User: The target is a plastocyanin-like domain-containing protein from Nitrososphaerota: MKKHIAHGLYGAYIVDPKEPREPAEEFVFILNGFDTDFDAENNFYAANTIPFYYQHHPVEINTNQNIRAYVVNILEFDAVNNFHLHGTLFHHYPAGTDTVPSGYNDMLTMSQGDRQILEFNYKYPGLYMFHAHNTEFSEKGWVSSFLVKENTDDYGTQVEYDDII

The starting minibinder is: QAELDQLIYVVPYRSLEDFEERLEAVALEIAREVDRLNDGEVEEYTIRSVLPGPGNPQRTVTFDVRRVGNGFELRRR

A model of the two together, with the target as the first chain:
């Protein structure tokens, strides 16, 4: 029978550290590909299963909101994948308990099975892309946007900071 | 808790029931890797199981893991 039809799916388990991380709005992005004609070459790529989903349904977040993204690369048949973020830089951490970032960048290259924690914040509202830096992957479905809205609380999220009022 | 090598595990599965069964296996694997419990001691593990898909269908599950001789006993909360 066709070898791909019986292929298993992949999920993720995230083990939270005993000491809580700083508060943040959290997202999980599981990156994969699809070999629809069974030739061991991917025809589509996705963040969270559905190609182009977050291009058509941008992820809504706010200015001055700490974001924590758990990125999991389970792409098969291609040696590497990417996470490229527009409009800001992210600190990135290995998927362990280490609290020291391994880097500060706008692009991360990930091998198969790699997992990273990304933390970032946007200062200005706008529609900012995040996608594979490999053009083929982004053109075939691994392409997304954050819709960043201006924080409109009376005192913002930092009511204890006088310089916002 | 001892320092873990990783907090994010990639988990193959064939069904939702299989995915839930592997969760218990991962909790035991963590307990074995840390290997710091004496007989009768208990440690808590909080694990988020995340399915791939928009909105990330996910659950938070807490285990109490007790050392019983050379093995472990789990209690899901």
């Amino acid at each position: 029978m066709k070898k791909h039809i019986a292929h298993g799916l992949y999920g993720a388990y995230i083990v939270d550290p005993k000491e809580p991380r700083e508060p943040a709005e959290e997202f999980v992005f599981i990156l994969n590909g699809f070999d629809t004609d069974f030739d061991a070459e991917n025809n589509f790529y996705a963040a969270n299963t559905i190609p182009f989903y977050y291009q058509h349904h941008p992820v809504e977040i706010n200015t001055n909101q700490n974001i924590r993204a758990y990125v999991v690369n389970i792409l098969e048949f291609d040696a590497v994948n990417n996470f490229h973020l527009h409009g800001t830089l992210f600190h990135h951490y290995p998927a362990g308990t280490d609290t020291v970032p391994s880097g500060y960048n706008d692009m991360l290259t990930m091998s198969q099975g790699d997992r990273q924690i990304l933390e970032f914040n946007y200062k200005y509202p706008g529609l900012y892309m995040f996608h594979a830096h490999n053009t083929e992957f982004s053109e075939k479905g691994w392409v997304s946007s954050f819709l960043v809205k201006e924080n409109t609380d009376d005192y913002g999220t930092q009511v204890e900071y006088d310089d916002i009022i | 808790q001892a320092e873990l090598d990783q907090l994010i595990y990639v988990v193959p599965y064939r069904s939702l029931e299989d995915f839930e069964e592997r969760l218990e296996a991962v909790a035991l694997e963590i307990a074995r890797e840390v290997d710091r419990l004496n007989d009768g001691e208990v440690e808590e593990y909080t694990i988020r199981s995340v399915l791939p898909g928009p909105g990330n269908p996910q659950r938070t599950v807490t285990f109490d893991v007790r050392r019983v001789g050379n093995g472990f006993e789990l209690r899901r909360r």

Where do they meet?

Advisor: Two binder strands pair with the target's backbone from Leu9 to Asp16, while a binder helix covers target Tyr13 and Val15. All structures and effects here are computed predictions for the interface, not measurements.

User: What does the first step, binder tyrosine 9 to arginine, do?

Advisor: The tyrosine touches target Val15 and pairs backbones with target Tyr13. Predicted binding is essentially unchanged, so the parent sequence, the best so far, stays. Arginine keeps only the pairing, suggesting that the backbone matters most here.

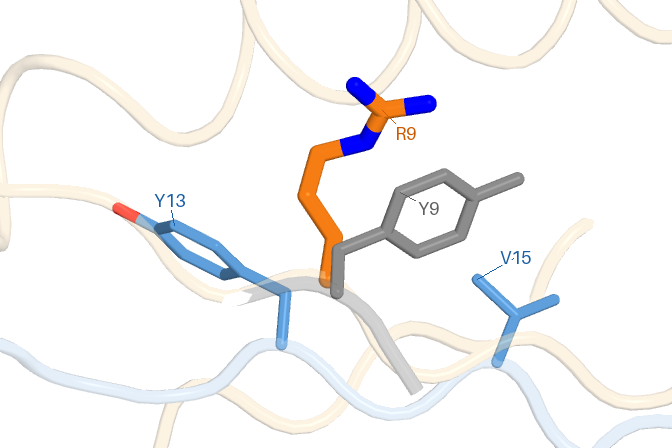
Tyrosine 9 to arginine near target Tyr13 and Val15, with the old side chain gray, the new orange and target residues blue. Only one of the repeated predictions is pictured each time, with dashes for its possible hydrogen bonds; some don't hold up in repeat predictions, and the text doesn't count them.

User: And arginine 22 to lysine?

Advisor: This helix residue rests against target Tyr13. The predicted effect is positive, and the mutation enters the parent sequence. Lysine touches the same ring, so the contacts leave the gain unexplained.

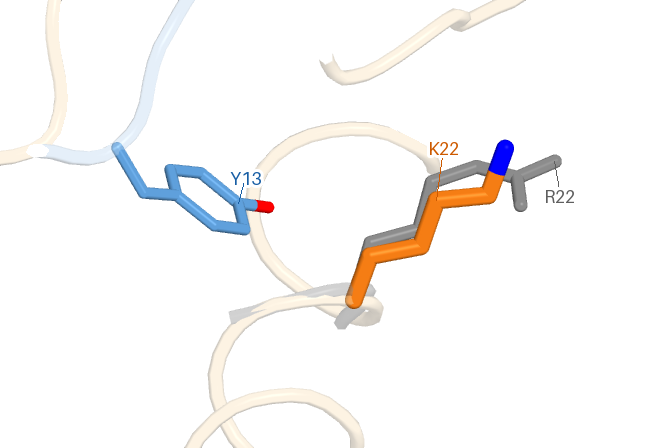
Arginine 22 to lysine beside target Tyr13.

User: What about aspartate 5 to glutamate, tyrosine 13 to isoleucine, phenylalanine 19 to tryptophan and asparagine 56 to valine?

Advisor: Asp5 grazes the target's Gly96 loop, binder Tyr13 meets target Leu9 and Tyr10, Phe19 covers target Gly11 and Tyr13, and Asn56 touches target Val28. The predicted loss is large. No reliable pose emerges, and no single mutation can be blamed.

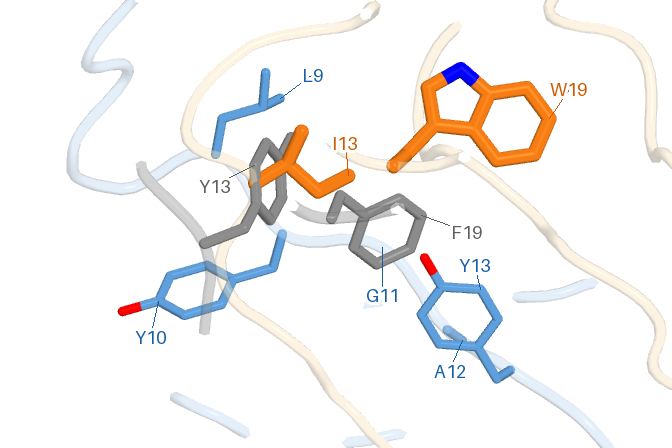
Tyrosine 13 to isoleucine and phenylalanine 19 to tryptophan along target Leu9 to Tyr13.

User: Glutamine 1 to leucine, leucine 7 to phenylalanine, proline 12 to glutamate and leucine 23 to isoleucine?

Advisor: Gln1 has no stable partner; the others touch target Val15, Tyr10 and Tyr13, respectively. The predicted effect is neutral, and none is kept. The replacements retain those partners, which may explain the tolerance.

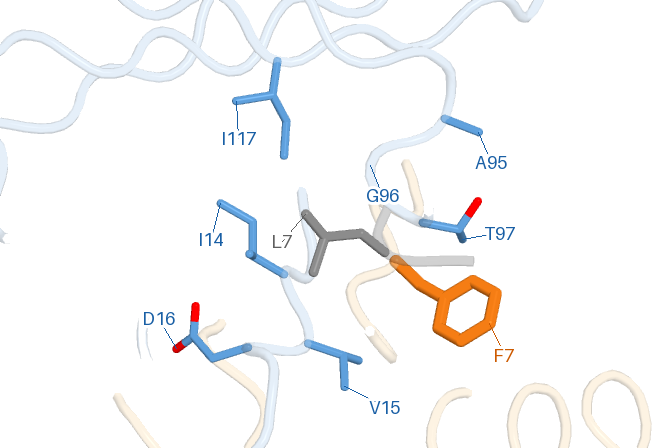
Leucine 7 to phenylalanine near target Val15, Gly96 and Thr97.

User: How about proline 12 to phenylalanine, arginine 48 to leucine and proline 52 to leucine?

Advisor: The prolines contact target Tyr10 and Thr49, respectively, while Arg48 forms salt bridges with target Asp16 and Glu26 and a hydrogen bond to Tyr70. Predicted binding is reduced. Positions 12 and 52 gain packing, but perhaps too little to replace arginine's polar contacts, which leucine cannot make.

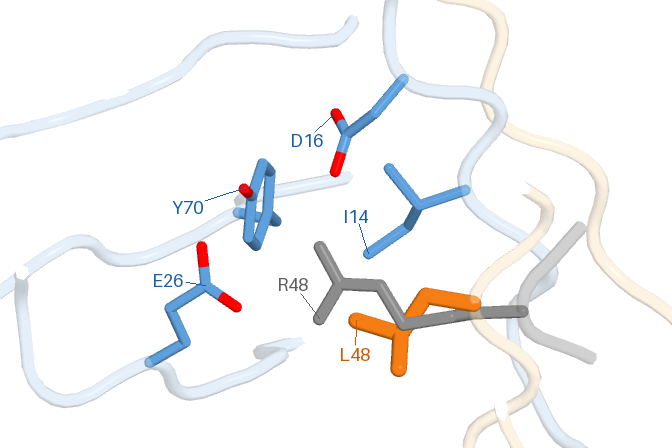
Arginine 48 to leucine near target Asp16, Glu26 and Tyr70.

User: Lysine 22 to isoleucine?

Advisor: Lys22 leans on target Tyr13. The variant is predicted to bind worse. Isoleucine still reaches that ring, but binder Phe19 loses target Gly11, possibly because branching near the backbone disturbs the helix.

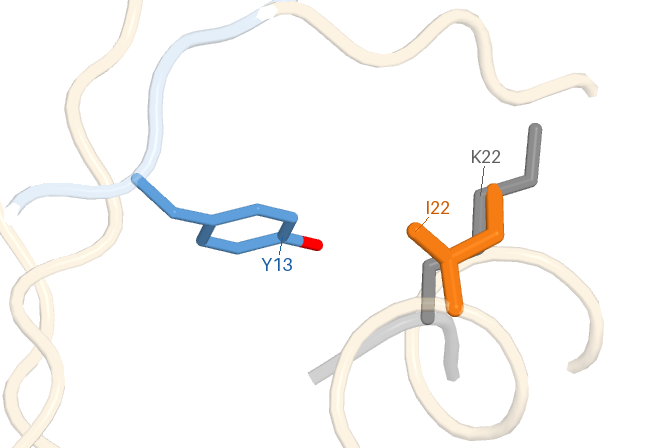
Lysine 22 to isoleucine beside target Tyr13.

User: What of leucine 7 to glutamine, phenylalanine 19 to histidine, leucine 23 to glutamine and arginine 48 to aspartate?

Advisor: Leu7 covers target Val15, Phe19 and Leu23 cover target Tyr13, and Arg48 bridges the target's Asp16 and Glu26. The predicted effect is strongly negative, without a dependable pose. Lost hydrophobic cover and an acid facing acids could both contribute.

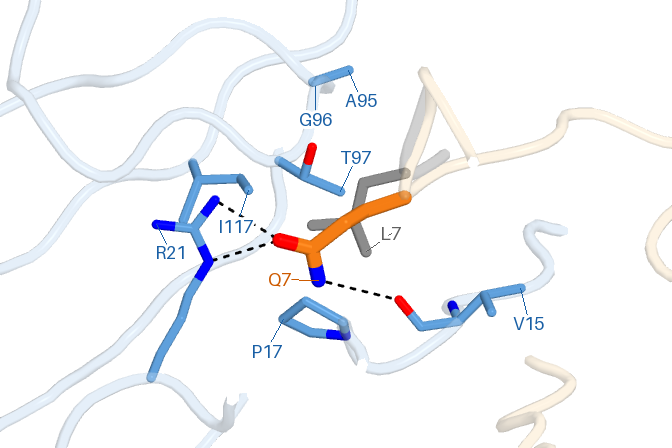
Leucine 7 to glutamine near target Val15 and Gly96.

User: Leucine 7 to glutamate, lysine 22 to histidine, arginine 36 to alanine and serine 49 to asparagine?

Advisor: Leu7 touches target Val15, Lys22 and Ser49 touch target Tyr13, and Arg36 lies near the like-charged target Lys18. This step is predicted to diminish binding sharply. The binder's placement is uncertain, though a charge beside nonpolar Val15 is one plausible cost.

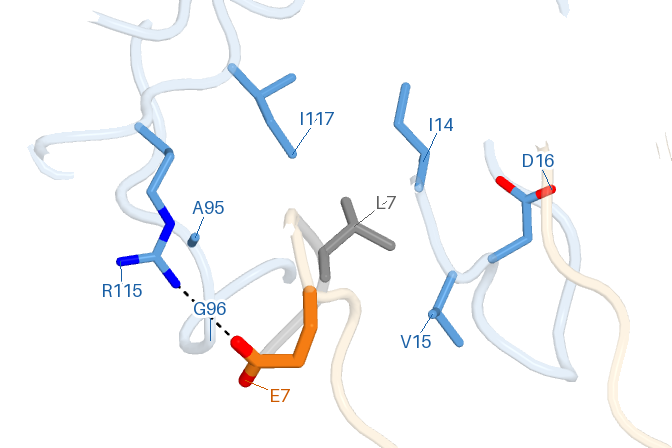
Leucine 7 to glutamate near target Val15 and Asp16.

User: And proline 12 to isoleucine, leucine 23 to valine and leucine 51 to tryptophan?

Advisor: Pro12 meets target Tyr10, Leu23 meets target Tyr13, and Leu51 skims target Ile30. The result is a predicted loss. Ile12 has no lasting contact and the bulky Trp51 adds little, so poorer packing may be responsible.

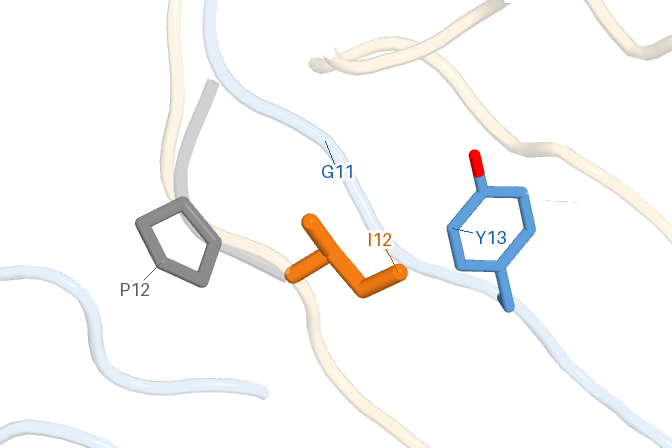
Proline 12 to isoleucine near target Gly11 and Tyr13, with the old binder overlaid on the new pose.

User: Valine 10 to alanine?

Advisor: Val10, in the first strand, lies against target Arg115. Predicted binding is improved, and alanine joins the parent sequence. It only brushes target Tyr10, Gly11, Val72 and Ile74; a smaller side chain may let the strand settle more easily.

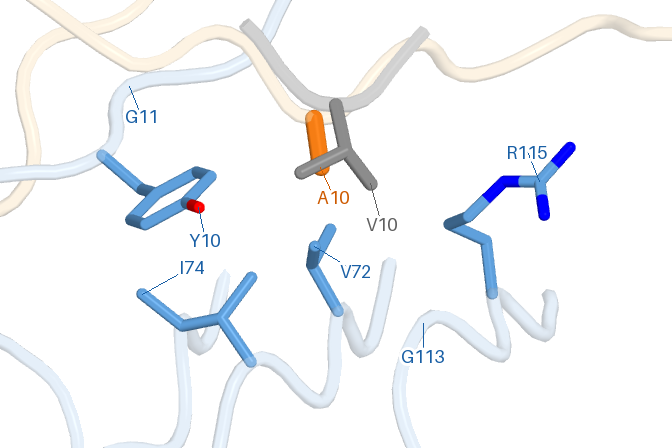
Valine 10 to alanine among target Tyr10, Val72, Ile74 and Arg115.

User: Leucine 7 to phenylalanine, tyrosine 13 to leucine, arginine 48 to glutamine and proline 52 to glutamine?

Advisor: Leu7 contacts target Val15, binder Tyr13 and Pro52 share target Tyr10, and Arg48 holds its salt bridges. This variant is predicted to bind far worse, with no trustworthy pose. Losing the charge or the aromatic ring could matter, but neither is isolated.

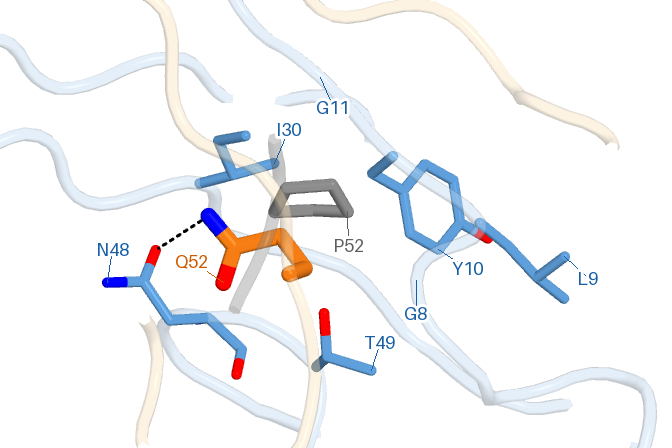
Proline 52 to glutamine near target Tyr10 and Thr49.

User: What does asparagine 56 to glutamine do?

Advisor: This loop residue hydrogen-bonds to the backbone of target Val28. The predicted effect is negative. Glutamine keeps that bond and reaches target Phe27, but binder Pro52 loses its bond to target Thr49, suggesting that the extra length shifts the loop.

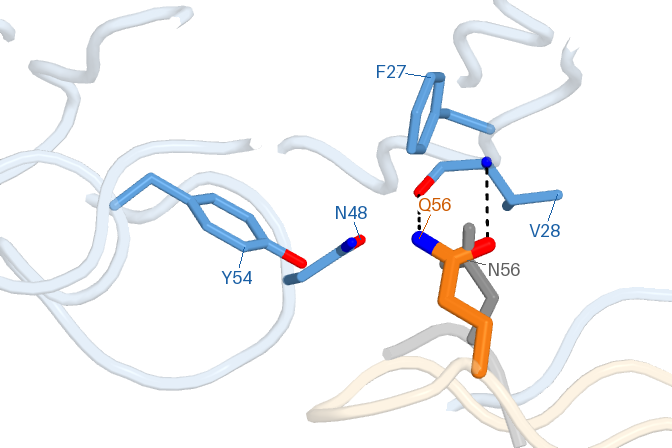
Asparagine 56 to glutamine beside target Phe27 and Val28.

User: Lysine 22 to methionine, arginine 48 to tyrosine and proline 54 to isoleucine?

Advisor: Lys22 touches target Tyr13, Arg48 the target's acidic pair, and Pro54 target Ile50 and Tyr53. Predicted binding is greatly reduced. No convincing complex is available to explain it, although tyrosine cannot supply the salt bridges.

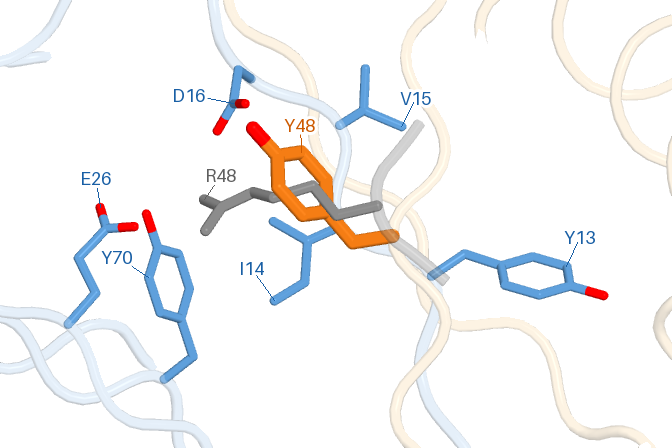
Arginine 48 to tyrosine near target Asp16 and Glu26, with the variant overlaid on the earlier pose.

User: How about tyrosine 13 to tryptophan, phenylalanine 19 to leucine and glutamate 43 to glycine?

Advisor: Both rings cover target Gly11, binder Tyr13 also rests on target Leu9, and Glu43 forms a salt bridge with target Lys18. The combination is predicted to diminish binding. Trp13 stops packing against Leu9, Leu19 misses Gly11, and the bridge disappears; any of these might contribute.

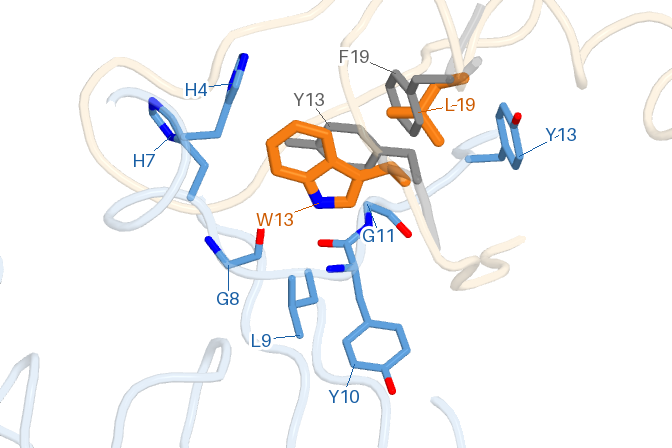
Tyrosine 13 to tryptophan and phenylalanine 19 to leucine near target Leu9, Gly11 and Tyr13, with the old binder overlaid on the new pose.

User: Isoleucine 8 to leucine?

Advisor: Ile8 nestles among target Ile14, Tyr70, Arg115 and Ile117. There is a predicted loss. Leucine gains target Val72 but gives up Ile14 and Ile117, so isoleucine's shape probably fits this strand position better.

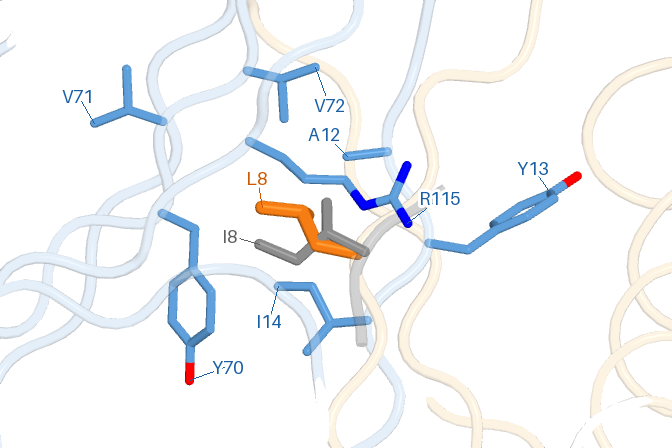
Isoleucine 8 to leucine among target Ile14, Tyr70, Val72 and Arg115.

User: Valine 11 to leucine, tyrosine 13 to phenylalanine and asparagine 56 to glutamine?

Advisor: The old residues hydrogen-bond to the target backbone at Gly11, Leu9 and Val28, respectively. Together the mutations are predicted to boost binding, and all enter the parent sequence. Leu11 and Phe13 keep their backbone pairing and both touch target Tyr13, while Gln56 leaves Val28. Since glutamine alone is unfavorable, the gain probably involves the strand mutations.

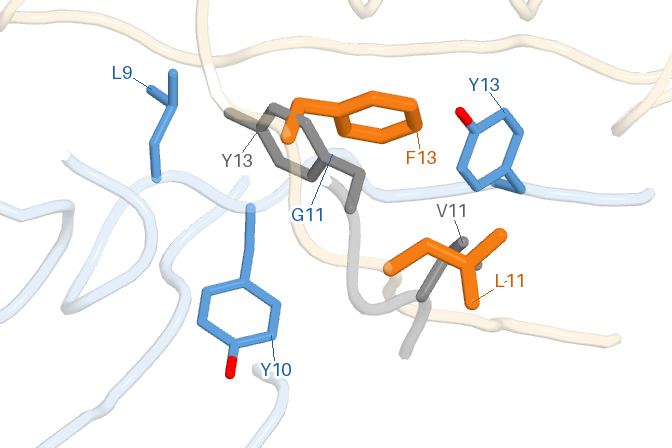
Tyrosine 13 to phenylalanine and valine 11 to leucine near target Leu9, Gly11 and Tyr13.

User: And leucine 7 to methionine, leucine 23 to alanine, valine 26 to alanine and serine 49 to alanine?

Advisor: Leu7 touches target Val15, Leu23 now lacks a stable partner, and Val26 and Ser49 touch target Tyr13. This step brings a predicted gain and is carried forward. Those contacts persist, and binder Gln6 gains hydrogen bonds to target Asp16 and Tyr70. Smaller side chains may accommodate the target's ring better, though no mutation earns individual credit.

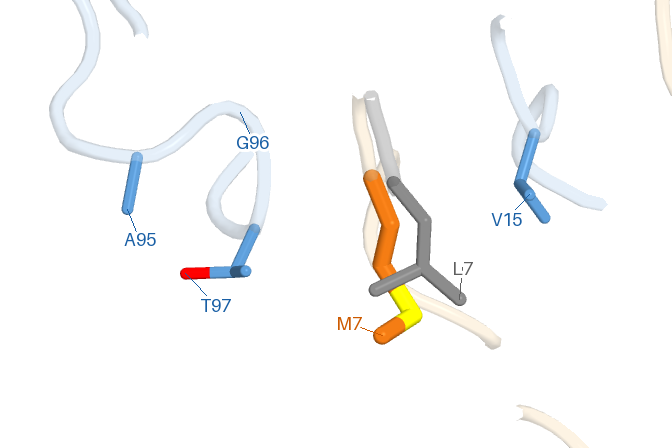
Leucine 7 to methionine near target Val15 and Gly96.

User: Which design is best overall?

Advisor: The one from that step, predicted to bind far better than the start, with a confidently modelled interface: QAELDQMIYALPFRSLEDFEEKAEAAALEIAREVDRLNDGEVEEYTIRAVLPGPGQPQRTVTFDVRRVGNGFELRRR

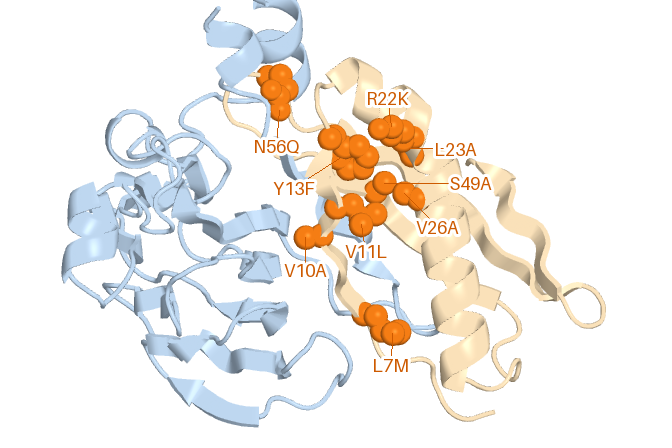
The final complex, with the target pale blue, the binder pale orange and side chains differing from the start as orange spheres.

User: What does this target want from a binder?

Advisor: The predictions favor backbone pairing on both sides of the target's strand, through binder positions 7, 9, 11 and 13 and positions 46, 48 and 50. They favor a hydrophobic residue at 7 against target Val15, isoleucine at 8 and a small alanine at 10. Around target Tyr13, the preferred combination is Leu11 and Phe13 with alanines at 23, 26 and 49, plus lysine at 22. Binder Arg48 complements target Asp16 and Glu26.

They disfavor leucine at 8 and isoleucine at 22. Polar residues at 7 and replacements of Arg48 also look worth avoiding, although those predicted losses all come from combined mutations.